# Changing a minibinder against an MmcB family protein

The target, an MmcB family DNA repair protein from Rhodobacterales: MNNLSLKLQAGQLLARGVCRHLLTHNFTSLEEFTPERGKRVDVMAIGPKGEIWVIECKSGREDFRSDHKWRGYLEWCNRFFWAVDDMFPLELLPEDTGLIIADSYGAEVV

The starting binder, 76 residues long: EDQIDLLLDSFKDNGPAILEFAKEYSPKQLKFLISFLEELLEEIEDEEDDDEDWTKDKRKVIESLEDLIEELKKMK

A model of the two together, with the target as the first chain:
């Protein structure tokens, strides 16, 4: 029961924490936003100065490896971040992208 | 909820800044911003809310979003 929800909800819980954190910093965000057909981002947020942030939430090694579409988002946003929990193998992440450590209650931009 | 309160404050203080910043967007970024705001508007309109305070603030946010979207579309 709880284990089934854990795997299916991991990315959604990360997105929730990111959105809660961004709200306290005057960002307006949407989860699972689809700007074009076939292009869905986990979180898109607009900052108080109009800055566009795209955040992709990854729950584990396999989730990250299967995502080959994220570079296409770079032309649409001002900042791109990975949102992961504190157990995620950070060495998998590209060096030139932002990083957010999150749980279901909040987040920290690194 | 808390997001609607944030939007009221943001558009009151940041609406003009968003329009100014958007002048430097590429056509694709501008399309993205418009799509984002239209989906946000749709989610606010679809949110079922029986609180009288939320209904009043919700109308203000909707009107502000519609105005902002209209101005952004003129930039195309």
């Amino acid at each position: 029961m709880n284990n089934l929800s854990l795997k299916l909800q991991a990315g959604q819980l990360l997105a929730r924490g990111v959105c809660r954190h961004l709200l306290t910093h005057n960002f307006t965000s949407l989860e699972e936003f689809t700007p074009e057909r076939g292009k869905r981002v986990d979180v898109m947020a607009i900052g108080p100065k109009g800055e566009i942030w795209v955040i992709e939430c990854k729950s584990g090694r396999e989730d990250f490896r299967s995502d080959h579409k994220w570079r296409g988002y770079l032309e649409w946003c001002n900042r791109f971040f990975w949102a992961v929990d504190d157990m995620f193998p950070l060495e998998l992440l590209p060096e030139d992208t932002g990083l957010i450590i999150a749980d279901s209650y909040g987040a920290e931009v690194v | 909820e808390d997001q609607i309160d944030l939007l009221l404050d943001s558009f009151k203080d940041n609406g003009p800044a968003i329009l100014e910043f958007a002048k430097e967007y590429s056509p694709k970024q501008l399309k993205f911003l418009i799509s984002f705001l239209e989906e946000l508007l749709e989610e606010i309109e679809d949110e079922e809310d029986d609180d009288e305070d939320w209904t009043k603030d919700k109308r203000k946010v909707i009107e502000s979003l519609e105005d902002l979207i209209e101005e952004l579309k003129k930039m195309k």

The site spans exposed hydrophobic strand residues, including the target's Leu30, Met44, Ile46 and Ile52, with neighbouring loops and helical Leu23, Glu75 and Trp76. The binder meets it with its first two helices and their connecting loop. All structures and outcomes here are computed, with no experimental confirmation. Each design is compared with the working design, the best so far.

## Serine 10 to phenylalanine, glutamate 39 to isoleucine

The binder's Ser10 grazes target Asn26 and Thr28, while its Glu39 lies against Leu30 and Phe33. What do hydrophobic replacements do?

The pair is predicted to improve binding and is kept. Phe10 covers target Asn26, Phe27, Thr28, Ile46 and Gly47, and Ile39 retains glutamate's partners. Filling a gap and removing charge from a greasy patch may both help.

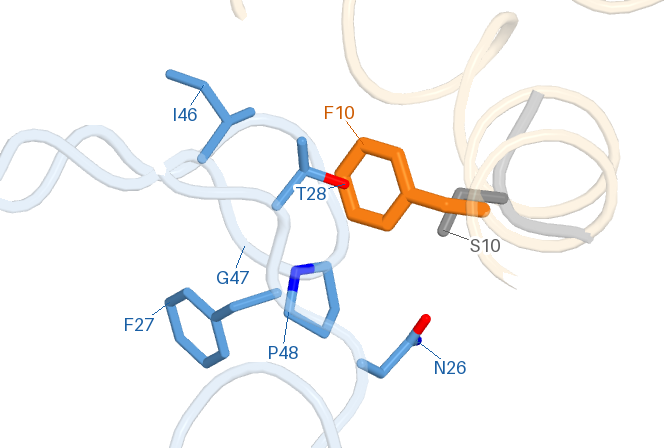
Serine 10 to phenylalanine near target Phe27, Thr28 and Ile46, with the old side chain gray, the new one orange and target residues blue. Dashes in these pictures mark polar contacts in a single prediction; the discussion ignores those that don't recur across predictions.

## Leucine 6 to tyrosine

On the first helix, Leu6 rests against target Leu23. How does a polar aromatic compare?

This design is predicted to bind more tightly and becomes the working design. Tyr6 keeps that contact and hydrogen-bonds to the target's Phe27 backbone, which leucine's side chain cannot do. That bond probably explains the gain.

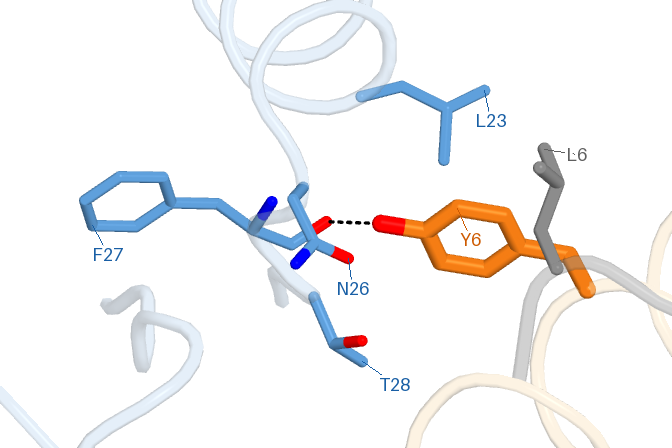
Leucine 6 to tyrosine near target Leu23 and Phe27.

## Lysine 28 to leucine, phenylalanine 32 to methionine

On the second helix, Lys28 touches target Trp76 and forms a salt bridge with Glu75. Binder Phe32 meets target Phe33, Pro35, Lys39, Met44 and Trp76. What follows from replacing both?

Predicted binding improves, and both changes stay. Leu28 touches both of lysine's partners without the bridge, while Met32 meets only Pro35 and Trp76. Contacts alone do not explain the gain, though aliphatic chains may fit better around the tryptophan.

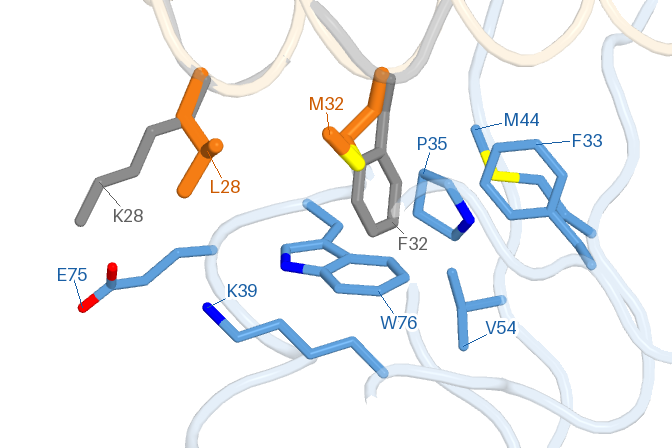
Lysine 28 to leucine and phenylalanine 32 to methionine near target Pro35, Glu75 and Trp76.

## Glutamine 29 to methionine, glutamate 43 to glutamine

The binder's Gln29 hydrogen-bonds to the target's Cys77 backbone, and its Glu43 skims Leu30. Does lower polarity matter?

Predicted binding is about the same, so the working design stands. Met29 lies against target Ile52, Trp76, Cys77 and Asn78, perhaps offsetting the lost bond. Gln43 remains peripheral.

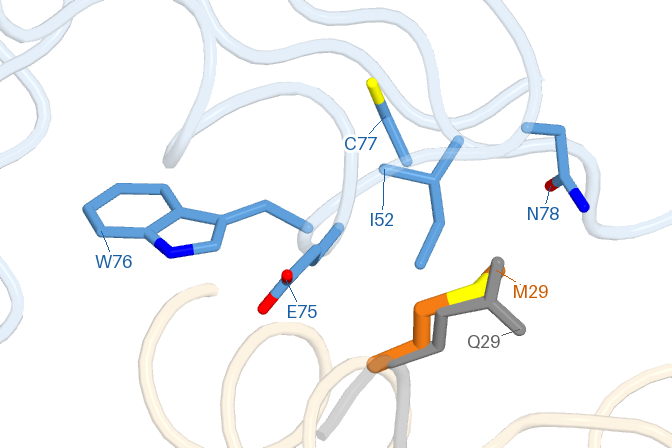
Glutamine 29 to methionine near target Ile52, Trp76 and Cys77.

## Methionine 32 to phenylalanine, isoleucine 39 to leucine

Binder Met32 touches target Pro35 and Trp76, and Ile39 touches Leu30 and Phe33. What happens with different hydrophobic shapes?

The design is predicted to bind far more weakly and is dropped. Both positions keep their partners, and Phe32 adds target Glu36, but binder Gln29 loses its backbone bond. The rigid ring may shift the helix, although Leu39 could also be responsible.

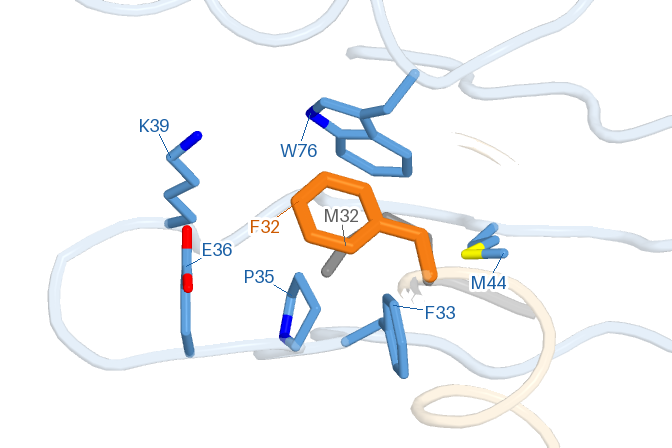
Methionine 32 to phenylalanine near target Pro35, Glu36 and Trp76.

## Phenylalanine 21 to glutamate, glutamate 43 to glutamine

The binder's Phe21 leans on target Lys49, while Glu43 scarcely reaches Leu30. How does relocating a negative charge play out?

Tighter binding is predicted, and both changes carry forward. Glu21 touches target Gly50, with no salt bridge, and Gln43 stays marginal. A polar residue may suit this loop better than a ring, though neither change is tested alone.

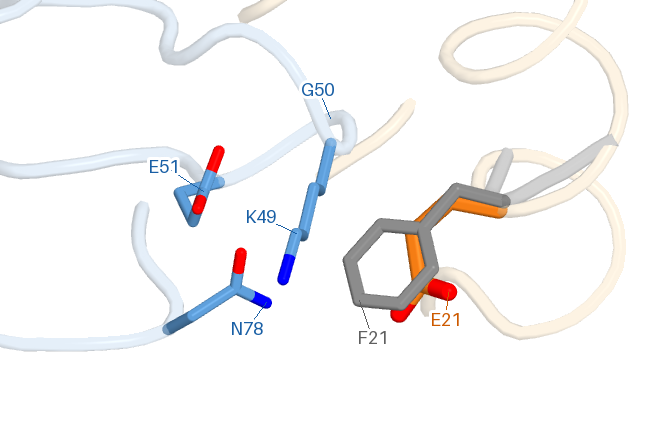
Phenylalanine 21 to glutamate near target Lys49 and Gly50.

## Asparagine 14 to aspartate, leucine 28 to asparagine

Binder Asn14 sits against target Pro48, and Leu28 against Glu75 and Trp76. What does added polarity bring?

It is predicted to impair binding severely, so neither change stays. Asp14 only brushes target Pro48 and Lys49, and Asn28 keeps only Trp76. Binder Phe10 also loses Asn26, Phe27 and Thr28, suggesting that the first helix shifts.

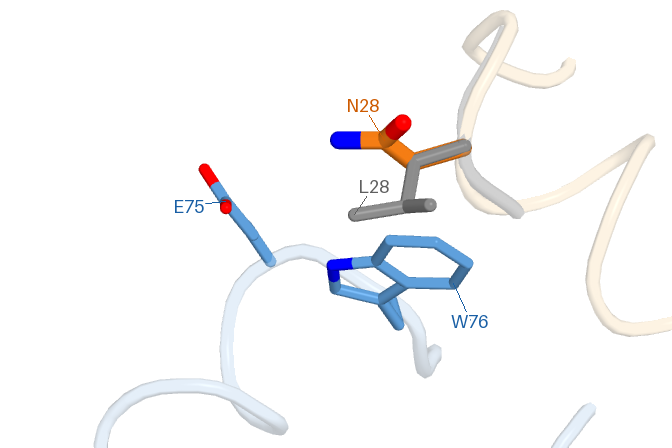
Leucine 28 to asparagine near target Glu75 and Trp76.

## Tyrosine 25 to phenylalanine, leucine 28 to proline

In the binder's loop, Tyr25 touches target Ile52 and hydrogen-bonds to the Gly50 backbone. Leu28 meets Glu75 and Trp76. How do these replacements fare?

Weaker binding is predicted, and the design is set aside. Phe25 keeps Ile52 without the bond, while Pro28 loses Trp76. Uncovering the tryptophan or constraining the binder's backbone could account for this, as could the missing hydroxyl.

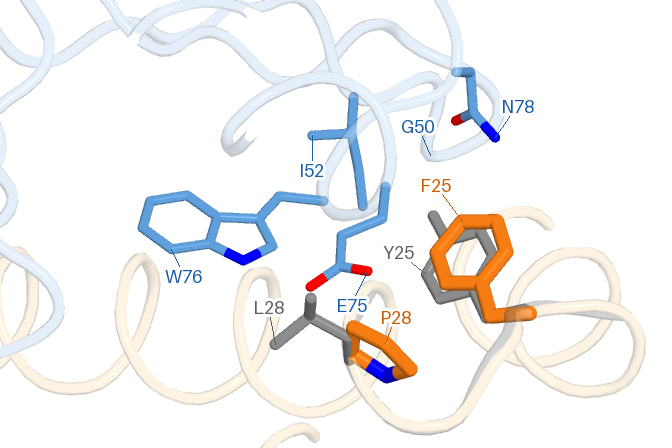
Tyrosine 25 to phenylalanine and leucine 28 to proline near target Gly50, Ile52 and Trp76.

## Glutamate 21 to lysine, lysine 74 to alanine

The binder's Glu21 touches target Gly50, while its Lys74, on the third helix, has no lasting contact. Do these charges matter?

Predicted binding hardly moves, and the working design remains. Lys21 also touches Gly50, and Ala74 stays off the interface. Position 21 apparently tolerates either charge.

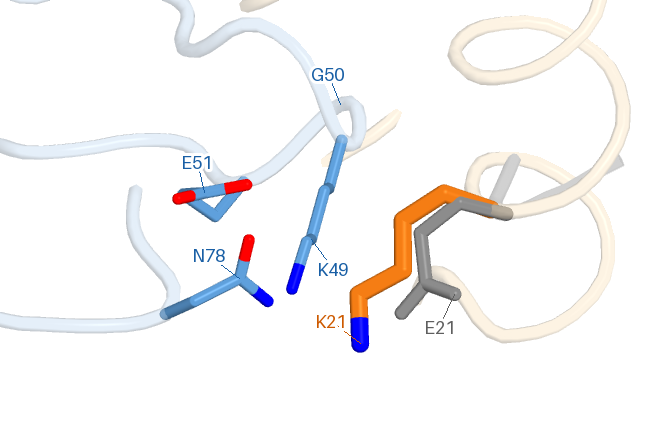
Glutamate 21 to lysine near target Lys49 and Gly50.

## Tyrosine 25 to histidine, aspartate 57 to lysine

Binder Tyr25 still contacts target Ile52 and the Gly50 backbone, whereas Asp57 has no steady partner. What comes of a smaller ring and a reversed charge?

Together they are predicted to improve binding, and both are adopted. His25 keeps Ile52 without the hydrogen bond, so that bond seems dispensable. Binder Ala17 and Ile18 gain target Lys49 and Ile46, respectively, perhaps by settling closer. Lys57 stays clear of the target but could contribute indirectly.

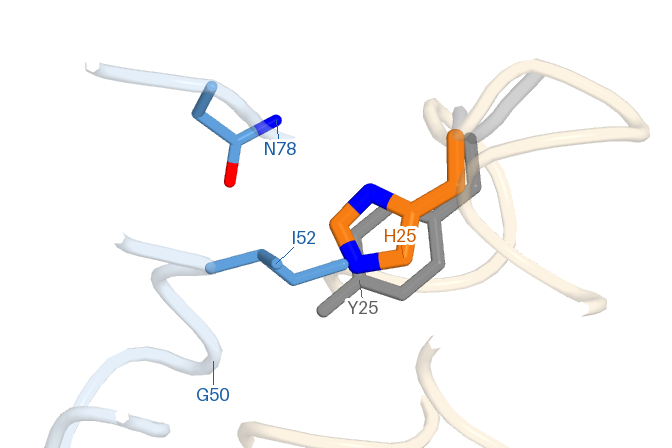
Tyrosine 25 to histidine near target Gly50 and Ile52.

## Tyrosine 6 to isoleucine, glutamine 43 to phenylalanine

The binder's Tyr6 engages target Leu23 and the Phe27 backbone, while Gln43 grazes Leu30. What if the ring moves across the site?

Predicted binding is essentially level, and neither change is kept. Ile6 loses the bond and scarcely reaches Leu23, while Phe43 rests on Leu30. A loss and a gain may cancel.

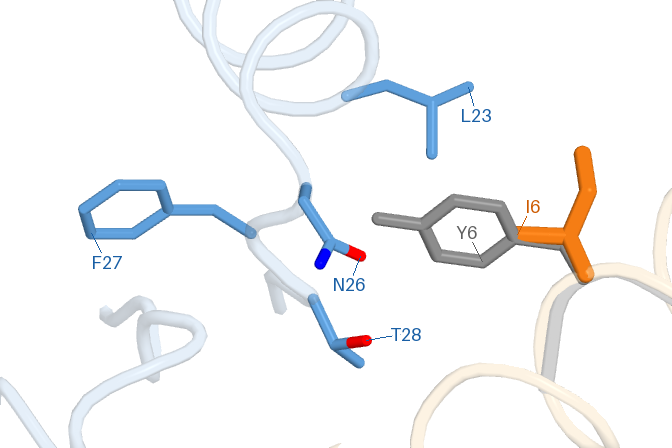
Tyrosine 6 to isoleucine near target Leu23 and Phe27.

## Leucine 33 to tyrosine, isoleucine 39 to threonine

Binder Leu33 contacts target Ile46, and binder Ile39 contacts target Leu30 and Phe33. How are hydroxyl groups received?

This design is predicted to bind more weakly and is discarded. Tyr33 adds target Ile52, but binder Ala17 and Ile18 lose their contacts, possibly through crowding. Thr39 keeps its partners but offers them less hydrophobic surface.

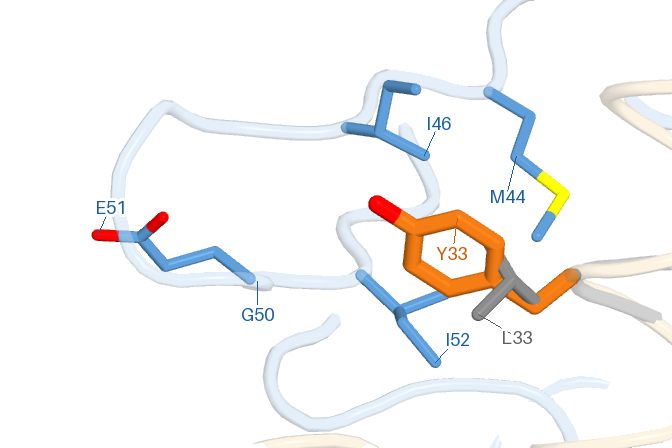
Leucine 33 to tyrosine near target Ile46 and Ile52.

## Leucine 28 to lysine, serine 35 to glycine

The binder's Leu28 lies against target Glu75 and Trp76, and its Ser35 against Phe33. What does this pair do?

It is predicted to impair binding and is not retained. Lys28 restores the salt bridge to Glu75, while Gly35 nearly loses Phe33. Glycine may loosen the helix, or leucine may suit Trp76 better.

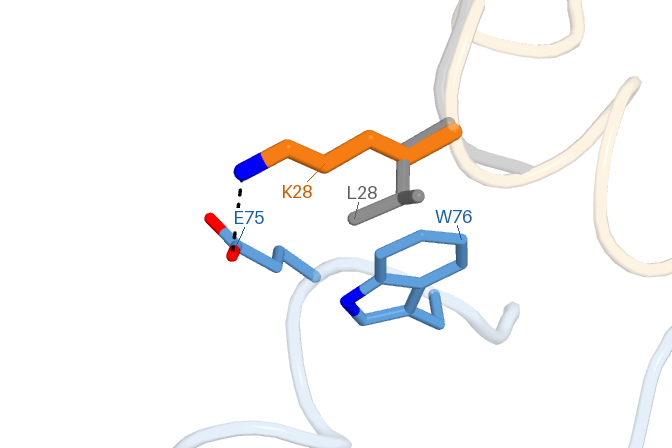
Leucine 28 to lysine near target Glu75 and Trp76.

## Phenylalanine 36 to tryptophan

Central binder residue Phe36 covers target Thr28, Ser29, Leu30, Phe33, Met44 and Ile46. What does a larger ring do?

Predicted binding stays much the same, so phenylalanine remains. Trp36 keeps those partners and hydrogen-bonds to the Met44 backbone. The bond may merely repay the cost of burying a polar group.

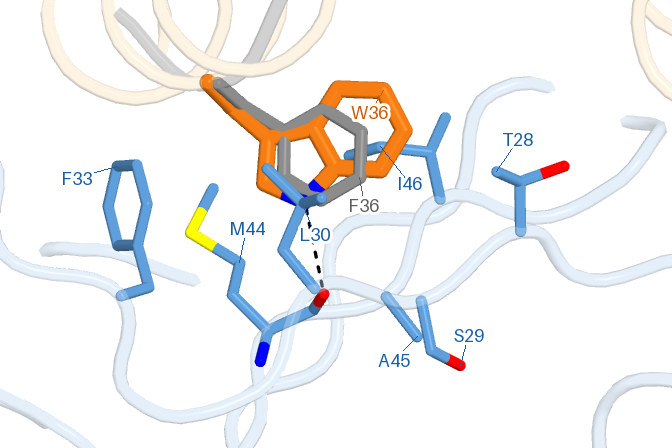
Phenylalanine 36 to tryptophan near target Leu30, Met44 and Ile46.

## Asparagine 14 to aspartate, leucine 33 to phenylalanine

Binder Asn14 touches target Pro48, and Leu33 touches Ile46. How do added charge and bulk combine?

Much weaker binding is predicted, and both are rejected. Asp14 keeps Pro48 and Phe33 adds target Ile52, but binder Phe10 again loses Asn26, Phe27 and Thr28. That recurring loss points to Asp14, without clearing the larger ring.

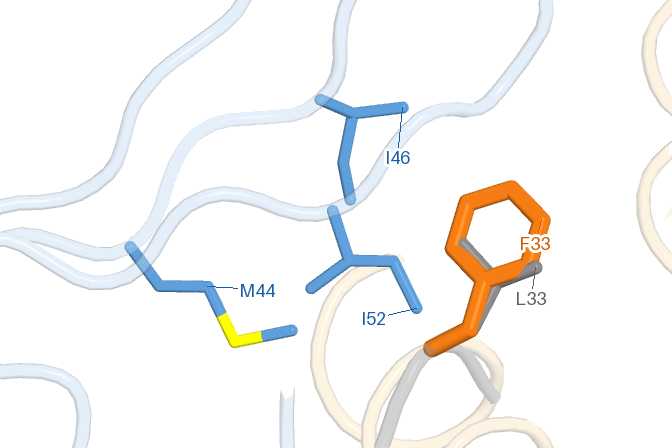
Leucine 33 to phenylalanine near target Ile46 and Ile52.

## Phenylalanine 10 to glutamine, phenylalanine 36 to leucine

Both binder rings touch target Thr28 and Ile46, with Phe10 extending to Asn26 and Phe27, and Phe36 to Leu30 and Met44. Can other side chains serve?

The design is predicted to bind far more weakly and is dropped. Gln10 makes only a hydrogen bond to Thr28, and Leu36 loses Thr28 and Ser29. Reduced coverage is the likely cause, though each change's share is unknown.

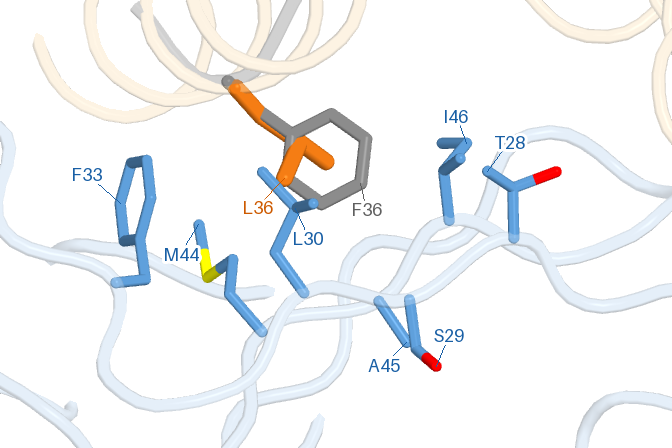
Phenylalanine 36 to leucine near target Thr28, Ser29 and Leu30.

## What the predictions favor

The best design is the one completed by His25 and Lys57, predicted to bind far more tightly than the start: EDQIDYLLDFFKDNGPAILEEAKEHSPLQLKMLISFLEILLEQIEDEEDDDEDWTKKKRKVIESLEDLIEELKKMK

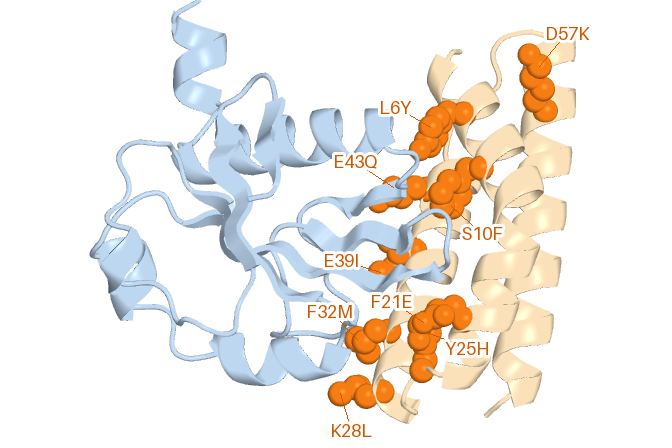
The final complex, with the target pale blue, the binder pale orange and changed side chains as orange spheres.

The predictions favor aromatic rings at binder positions 10 and 36, covering target Thr28 and Ile46, with Ile39 against Leu30 and Phe33. They favor binder Leu28 and Met32 around target Trp76, and Leu33 on Ile46. At the edges, binder Tyr6 and Gln29 supply backbone hydrogen bonds, His25 suits target Ile52, and position 21 accepts either charge.

Changes to avoid, though all are seen only in pairs, include aspartate at binder position 14, asparagine or proline at 28, rings at 32 or 33, glycine at 35, and losing the rings at 10 and 36. Well-fitted hydrophobic coverage appears to matter more here than an extra salt bridge.